Biochemist: The target is a PKD domain-containing protein from Bacteroidota, possibly just one domain of it: MKATSVLFVAFLFFAASCGKTPFPCFIVSEKEDSIPVNKMVYFNAICSDNAKEYFWAFPNDSVAYEEYVGYIFRDTGNAEVSLMVGNGNKTQRMVKHLHVVQ

The starting minibinder is: SIVDEAFDALEAAIRQSPPPVATKMLGILAKAREQRVGDPAKDLRRLRLPYMFHLSELERDAN

Co-folded model of the target and the binder:
Amino acid sequence: MKATSVLFVAFLFFAASCGKTPFPCFIVSEKEDSIPVNKMVYFNAICSDNAKEYFWAFPNDSVAYEEYVGYIFRDTGNAEVSLMVGNGNKTQRMVKHLHVVQ
Amino acid sequence: SIVDEAFDALEAAIRQSPPPVATKMLGILAKAREQRVGDPAKDLRRLRLPYMFHLSELERDAN
Repeated sequence: MKATSVLFVAFLFFAASCGKTPFPCFIVSEKEDSIPVNKMVYFNAICSDNAKEYFWAFPNDSVAYEEYVGYIFRDTGNAEVSLMVGNGNKTQRMVKHLHVVQ
Repeated sequence: SIVDEAFDALEAAIRQSPPPVATKMLGILAKAREQRVGDPAKDLRRLRLPYMFHLSELERDAN
């Protein structure tokens, strides 16, 4: 890792160690085992604890940063949705496996 | 612009990350560059969690 990359990594990981550990939690607007394909589905991270920042990973490299977001699944079958939350220093993530149906 | 230079430097640094992380982060960086707000601190801060996420994914897959 070159000097420039070390500064970049250090900048990304600069820590204020006083924050409480964040806990990810999210609610899906549809039943997780019966997610409708080609319809907007909503994801709400309001139940998360000690969270100041949000990152969502949806299928097909789709991402989002808001507490409340919508996503449209285009393929049936199993889909993975991840939420990572942060408090400015510490981060935690969770994953849900959804079943998308016609 | 200062924001463009910040994105270019971030891209260069991301390309030196482990390949699985670099591949994912380059896509996220490209979208962030398109959707930038023009404030370097805010635009760059949005990439921290995605980077941490993909590092954690790499560690999970390695074990």

Structural biologist: Every structure and binding outcome here is computed, and none has been measured.

Biochemist: How does the binder substitution L10→R affect complex formation?

Structural biologist: Complex formation is predicted to be strongly disfavoured. L10, in the first helix, has no steady target contact, yet with arginine the binder cannot be placed reliably. The contacts don't explain this, though a charge replacing leucine might disturb the binder's own packing.

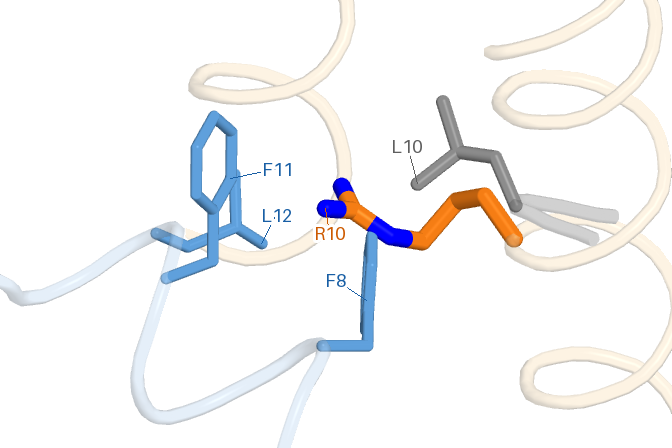
L10→R overlaid on the parent pose near target F8, F11 and L12, with the old side chain gray, the new one orange and target residues blue. Each close-up shows one of several predicted models, with close polar atoms joined by dashes; the discussion ignores those that don't recur across predictions.

Biochemist: Does E57→D weaken or strengthen the binder's grip?

Structural biologist: It greatly weakens the predicted grip, leaving the binding mode uncertain. E57, in the third helix, forms a salt bridge with target R93 while lying near the like-charged target E80. Aspartate keeps the charge but is a carbon shorter and less suited to helices, so reach or helix stability may matter.

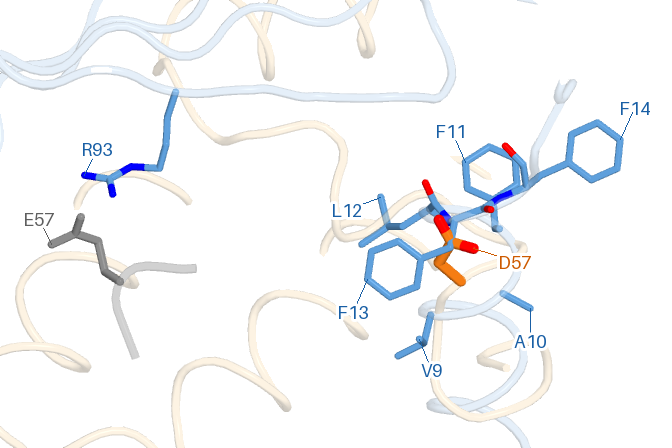
E57→D overlaid on the parent pose, with target R93 and V9 through F14.

Biochemist: Does R60→A give better affinity than the parent sequence, meaning the best design so far?

Structural biologist: No, predicted affinity is far poorer, and no dependable pose emerges. R60, late in the third helix, sits close to target R93. Removing one of those positive charges ought to relieve repulsion, so that contact doesn't account for the loss.

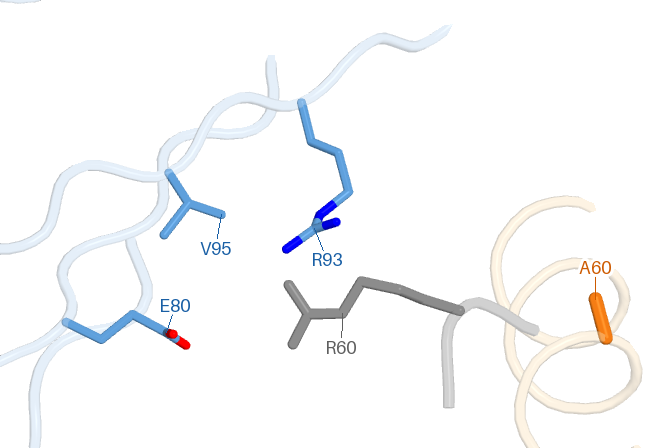
R60→A overlaid on the parent pose near target E80, R93 and V95.

Biochemist: What happens to complex formation with L55→F?

Structural biologist: It is predicted to be much less favourable. Binder L55 lies in the third helix without consistently touching the target, and the mutant has no trustworthy placement. No lost contact explains that, although a bulky ring could crowd its neighbours.

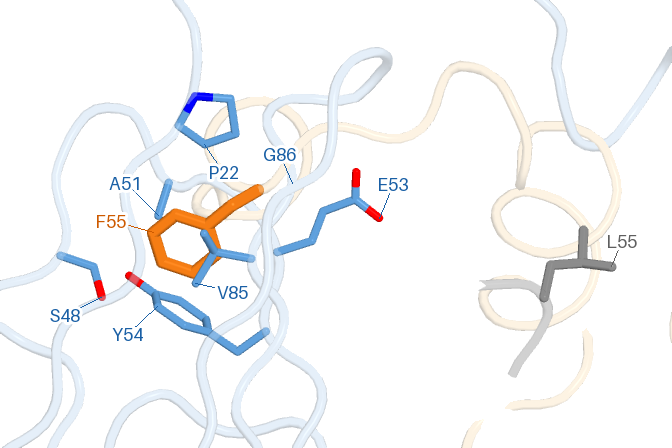
L55→F overlaid on the parent pose near target residues including E53, Y54 and V85.

Biochemist: Is the grip tighter or looser with F53→N?

Structural biologist: Far looser in the prediction, with no convincing pose. Binder F53 rests against the target's strands at F55, A57, S82, M84 and R93. Small, polar asparagine probably cannot cover that largely nonpolar patch as an aromatic ring does.

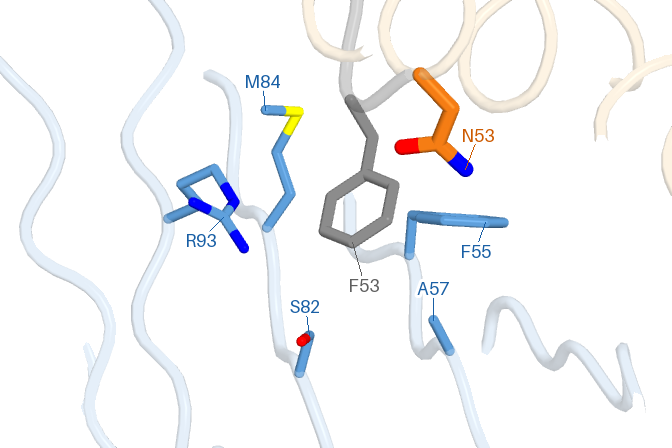
F53→N overlaid on the parent pose among target F55, A57, S82, M84 and R93.

Biochemist: Does L49→I improve affinity?

Structural biologist: No, predicted affinity is poorer, and the pose becomes uncertain. L49, in the third helix, nestles among target E53, Y54, F55, M84, V85 and T91. Isoleucine is similarly hydrophobic but branches nearer the backbone, which suggests that shape matters here.

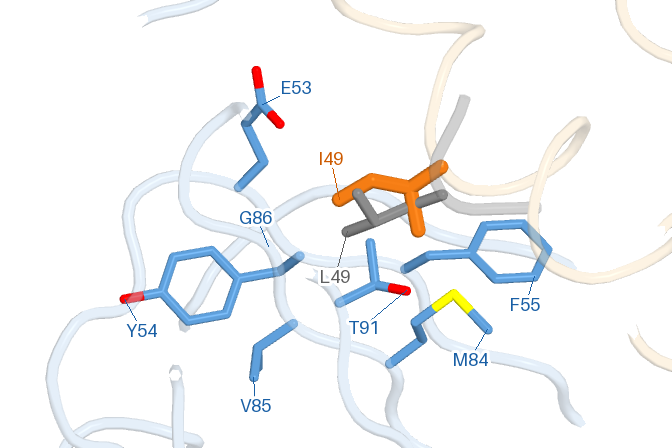
L49→I among target residues including E53, Y54, F55 and M84.

Biochemist: What is the effect of H54→Y on complex formation?

Structural biologist: Complex formation is predicted to be favoured. Binder H54, in the third helix, has no lasting contact, whereas tyrosine reaches target F55, plausibly adding useful aromatic packing. Binder L49 also trades target T91 for G86, and binder R48 loses its hydrogen bond to the backbone of target N89. This mutant becomes the parent sequence.

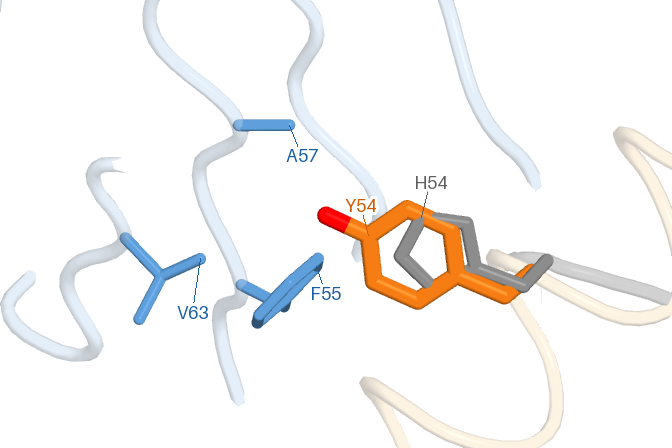
H54→Y beside target F55, A57 and V63.

Biochemist: Does K42→V change the grip?

Structural biologist: The predicted grip is essentially unchanged. Neither lysine nor valine at this early third-helix position engages the target steadily, which fits the neutral result. The parent sequence keeps K42.

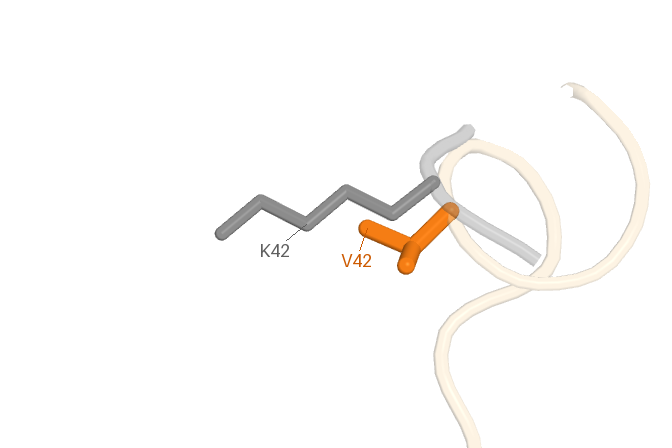
K42→V, with no target residue close enough to draw.

Biochemist: Does Y54→M/R60→Q beat the parent sequence on affinity?

Structural biologist: No, expected affinity is far poorer, and the binder finds no reliable position. Methionine removes the ring lying against target F55, while glutamine removes the charge near target R93. Either could be responsible, since these substitutions come together.

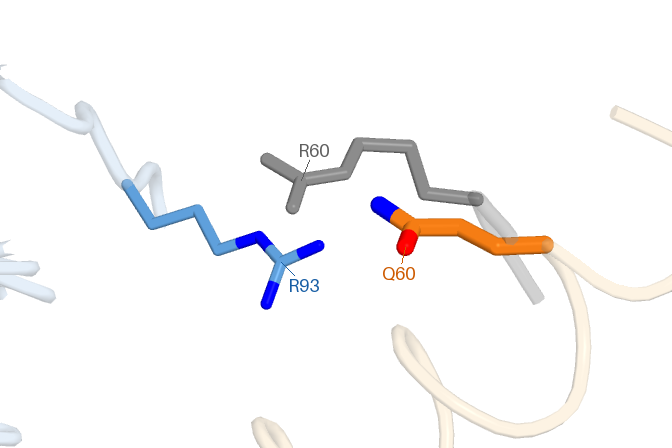
R60→Q beside target R93.

Biochemist: How does complex formation fare with R48→Q/Y54→L?

Structural biologist: It is predicted to be strongly disfavoured, with the pose unresolved. In the parent sequence, R48 in the third helix forms a salt bridge with target E53 and a hydrogen bond to the backbone of target G88. Glutamine cannot supply that charge, and leucine takes away the ring against target F55. Their shares can't be separated.

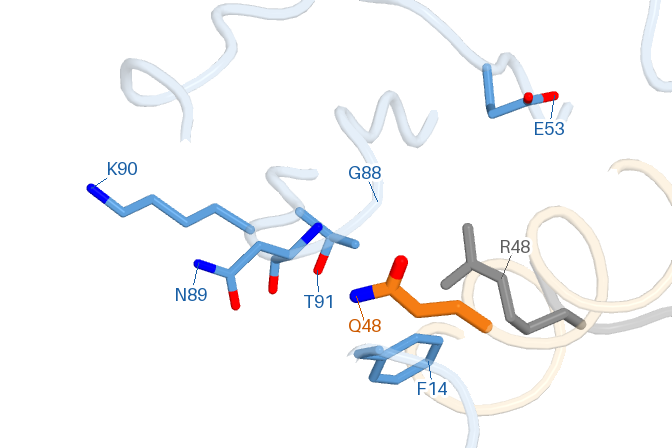
R48→Q near target residues including E53, G88 and N89.

Biochemist: Does F53→K strengthen or weaken the grip?

Structural biologist: It sharply weakens the modelled grip, and no credible pose remains. Lysine would put a positive charge on the patch around target F55 and M84, beside target R93. Together with the asparagine result, this suggests the position needs a large nonpolar surface.

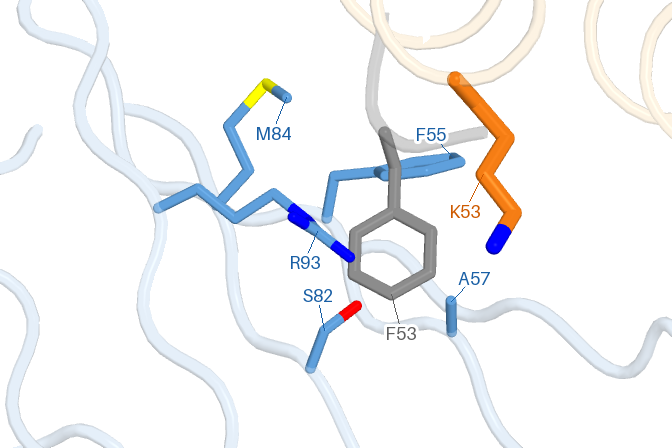
F53→K among target F55, A57, S82, M84 and R93.

Biochemist: Is affinity any better with R46→F/R60→I?

Structural biologist: No, predicted affinity is much poorer. Phenylalanine keeps R46's contact with target Y65 and adds a backbone hydrogen bond to it, while isoleucine only grazes target R93. The binder shifts: its I28 and K31 meet target D61, its K24 loses the salt bridge to D61 and approaches target R93, and its L49 leaves target Y54 and G86. Neither substitution can be blamed alone, although R60 has been costly to replace before.

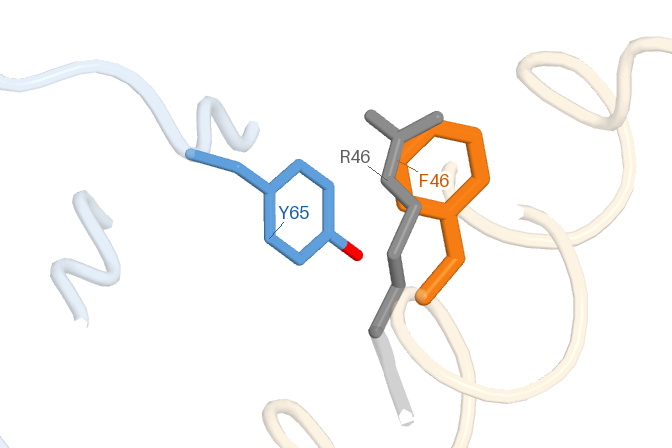
R46→F beside target Y65.

Biochemist: What does Q35→A/M52→R do to complex formation?

Structural biologist: Complex formation is predicted to be favoured. Binder position 35, in the second helix, has no steady target contact before or after. In the third helix, M52 only brushes target M84 and T91, whereas arginine hydrogen-bonds to the backbone of N89 in a target loop. A long hydrogen-bond donor may suit that spot, but alanine could also help by stabilising its helix. Both substitutions enter the parent sequence.

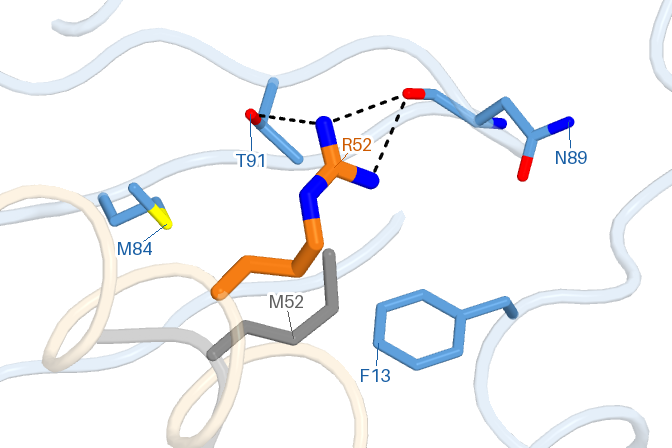
M52→R near target F13, M84, N89 and T91.

Biochemist: Which way does I28→G/L47→F move the grip?

Structural biologist: The predicted grip is far weaker, and the placement is unreliable. I28, in the second helix, leans on target F55, while binder L47 has no persistent target contact. Glycine removes that packing and may loosen the helix, but the added bulk at position 47 could also be at fault.

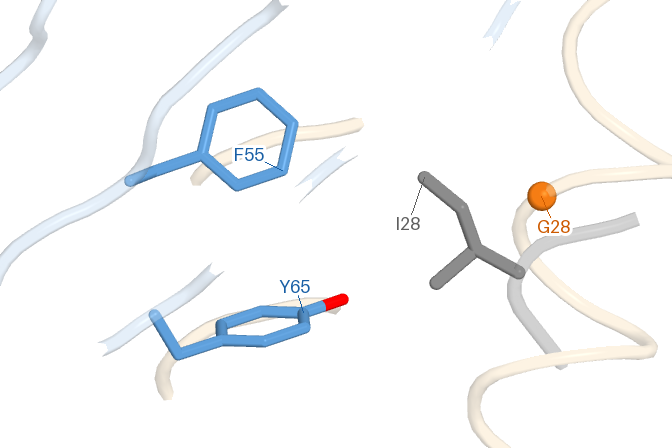
I28→G overlaid on the parent pose near target F55 and Y65.

Biochemist: Does P50→V give better affinity than the parent sequence?

Structural biologist: Yes, much better predicted affinity. P50, in the third helix, touches target F55 and Y65, and valine keeps only F55. Binder K24 switches its salt bridge from target D61 to E80, near target R93. Binder I28 moves from target F55 to D61, and binder L49 leaves target Y54. Valine restores the backbone NH that proline lacks, so a more regular helix may seat the binder better. This mutant is the new parent sequence.

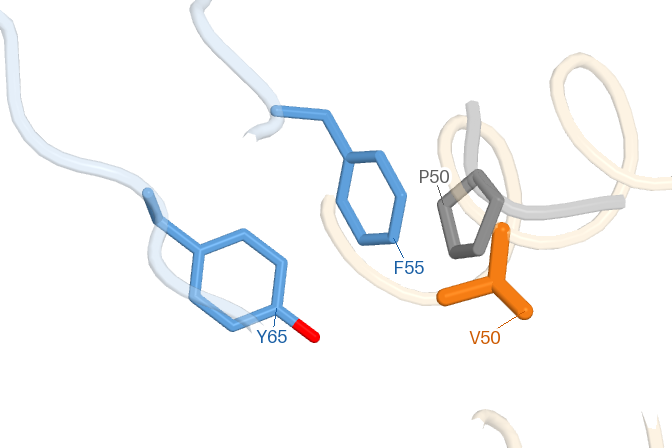
P50→V beside target F55 and Y65.

Biochemist: How does R46→S affect complex formation?

Structural biologist: It is predicted to be disfavoured. Serine still touches target Y65, which binder L49 now also meets, and binder S56 settles against target R93. Some like-charge pairings even disappear, so the contacts give no clear explanation. Arginine's long side chain may simply cover the tyrosine ring better.

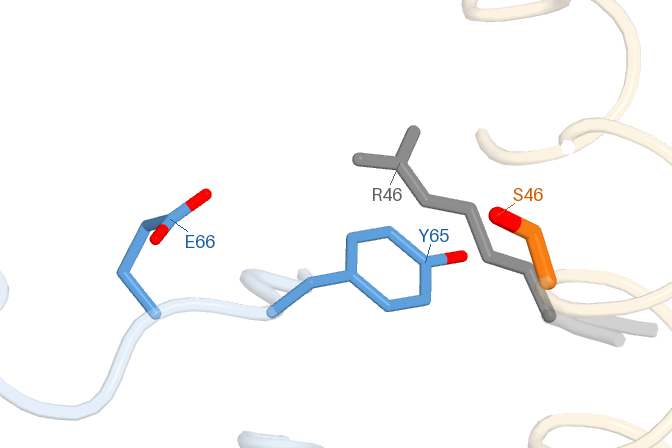
R46→S beside target Y65 and E66.

Biochemist: Does S56→G loosen or tighten the grip?

Structural biologist: Neither, the predicted grip is about the same. S56, in the third helix, hydrogen-bonds to target R93, which glycine scarcely reaches. Meanwhile binder K24 moves away from target R93, and binder E57 from target E80. Either the bond contributes little or reduced repulsion offsets its loss. The parent sequence retains serine.

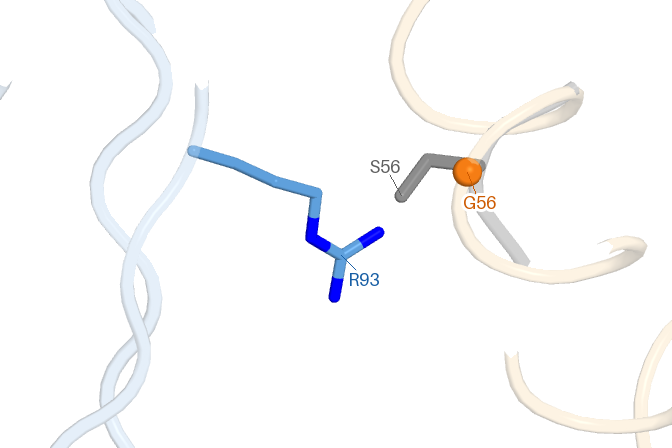
S56→G beside target R93.

Biochemist: Does E57→F raise affinity?

Structural biologist: No, computed affinity is poorer. Phenylalanine gives up the salt bridge to target R93 and makes only glancing contact with it. Binder K24 returns from target E80 to D61, and binder A6 meets target F8. Taken with the aspartate result, this suggests that both glutamate's charge and its length are useful.

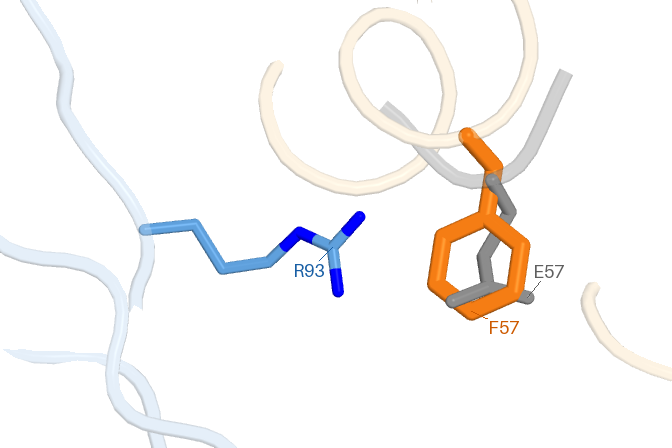
E57→F beside target R93.

Biochemist: And how does complex formation respond to L49→Q?

Structural biologist: It is predicted to be less favourable. Leucine contacts target E53, F55 and M84, while glutamine keeps only F55 and hydrogen-bonds to the backbone of target Y54. Binder R52 gains a hydrogen bond to the backbone of target G88, and binder A9 loses target F8. The polar gains apparently don't repay the lost packing. As with isoleucine, leucine seems the better fit.

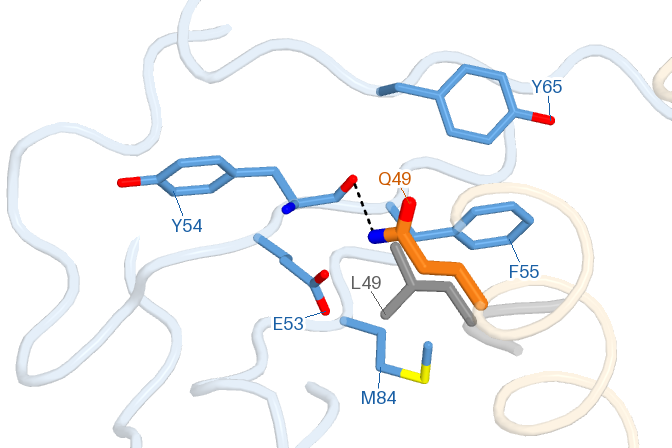
L49→Q among target E53, Y54, F55, Y65 and M84.

Biochemist: Which design comes out best overall?

Structural biologist: The one carrying Q35→A/P50→V/M52→R/H54→Y. It has a confidently modelled interface and is predicted to bind far better than the starting design.

Its sequence is: SIVDEAFDALEAAIRQSPPPVATKMLGILAKAREARVGDPAKDLRRLRLVYRFYLSELERDAN

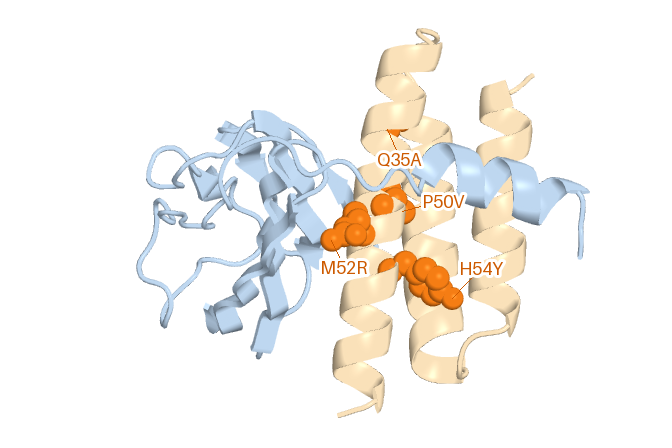
The whole final complex, with the target pale blue, the binder pale orange and side chains that differ from the start as orange spheres.

Biochemist: So what does this target want from a binder?

Structural biologist: The predictions favour a third helix that presents nonpolar side chains to the strand surface around target F55 and M84. That means leucine at binder position 49, phenylalanine at 53, and valine rather than proline at 50. Tyrosine is preferred to histidine at 54, although its contact with target F55 is no longer evident in the final model.

Around that patch, they favour long, charged side chains. Binder E57 pairs with target R93, binder K24 and R60 pair with target E80, and binder R46 lies against target Y65. Binder R52, introduced together with A35, ends up against target M84 and hydrogen-bonded to target T91. Further out, binder I28 and K31 meet the region around target D61, while binder A9, L10, L44 and Y51 contact the target helix bearing F8, F11 and L12.

The predictions argue against polar residues at binder positions 49 and 53, isoleucine at 49, serine at 46, and aspartate or phenylalanine at 57. Every mutant lacking R60 also fares much worse, despite that arginine's closeness to target R93. Valine at 42 and glycine at 56 are tolerated, but a residue with no steady target contact is not necessarily free to change, as L10→R and L55→F show.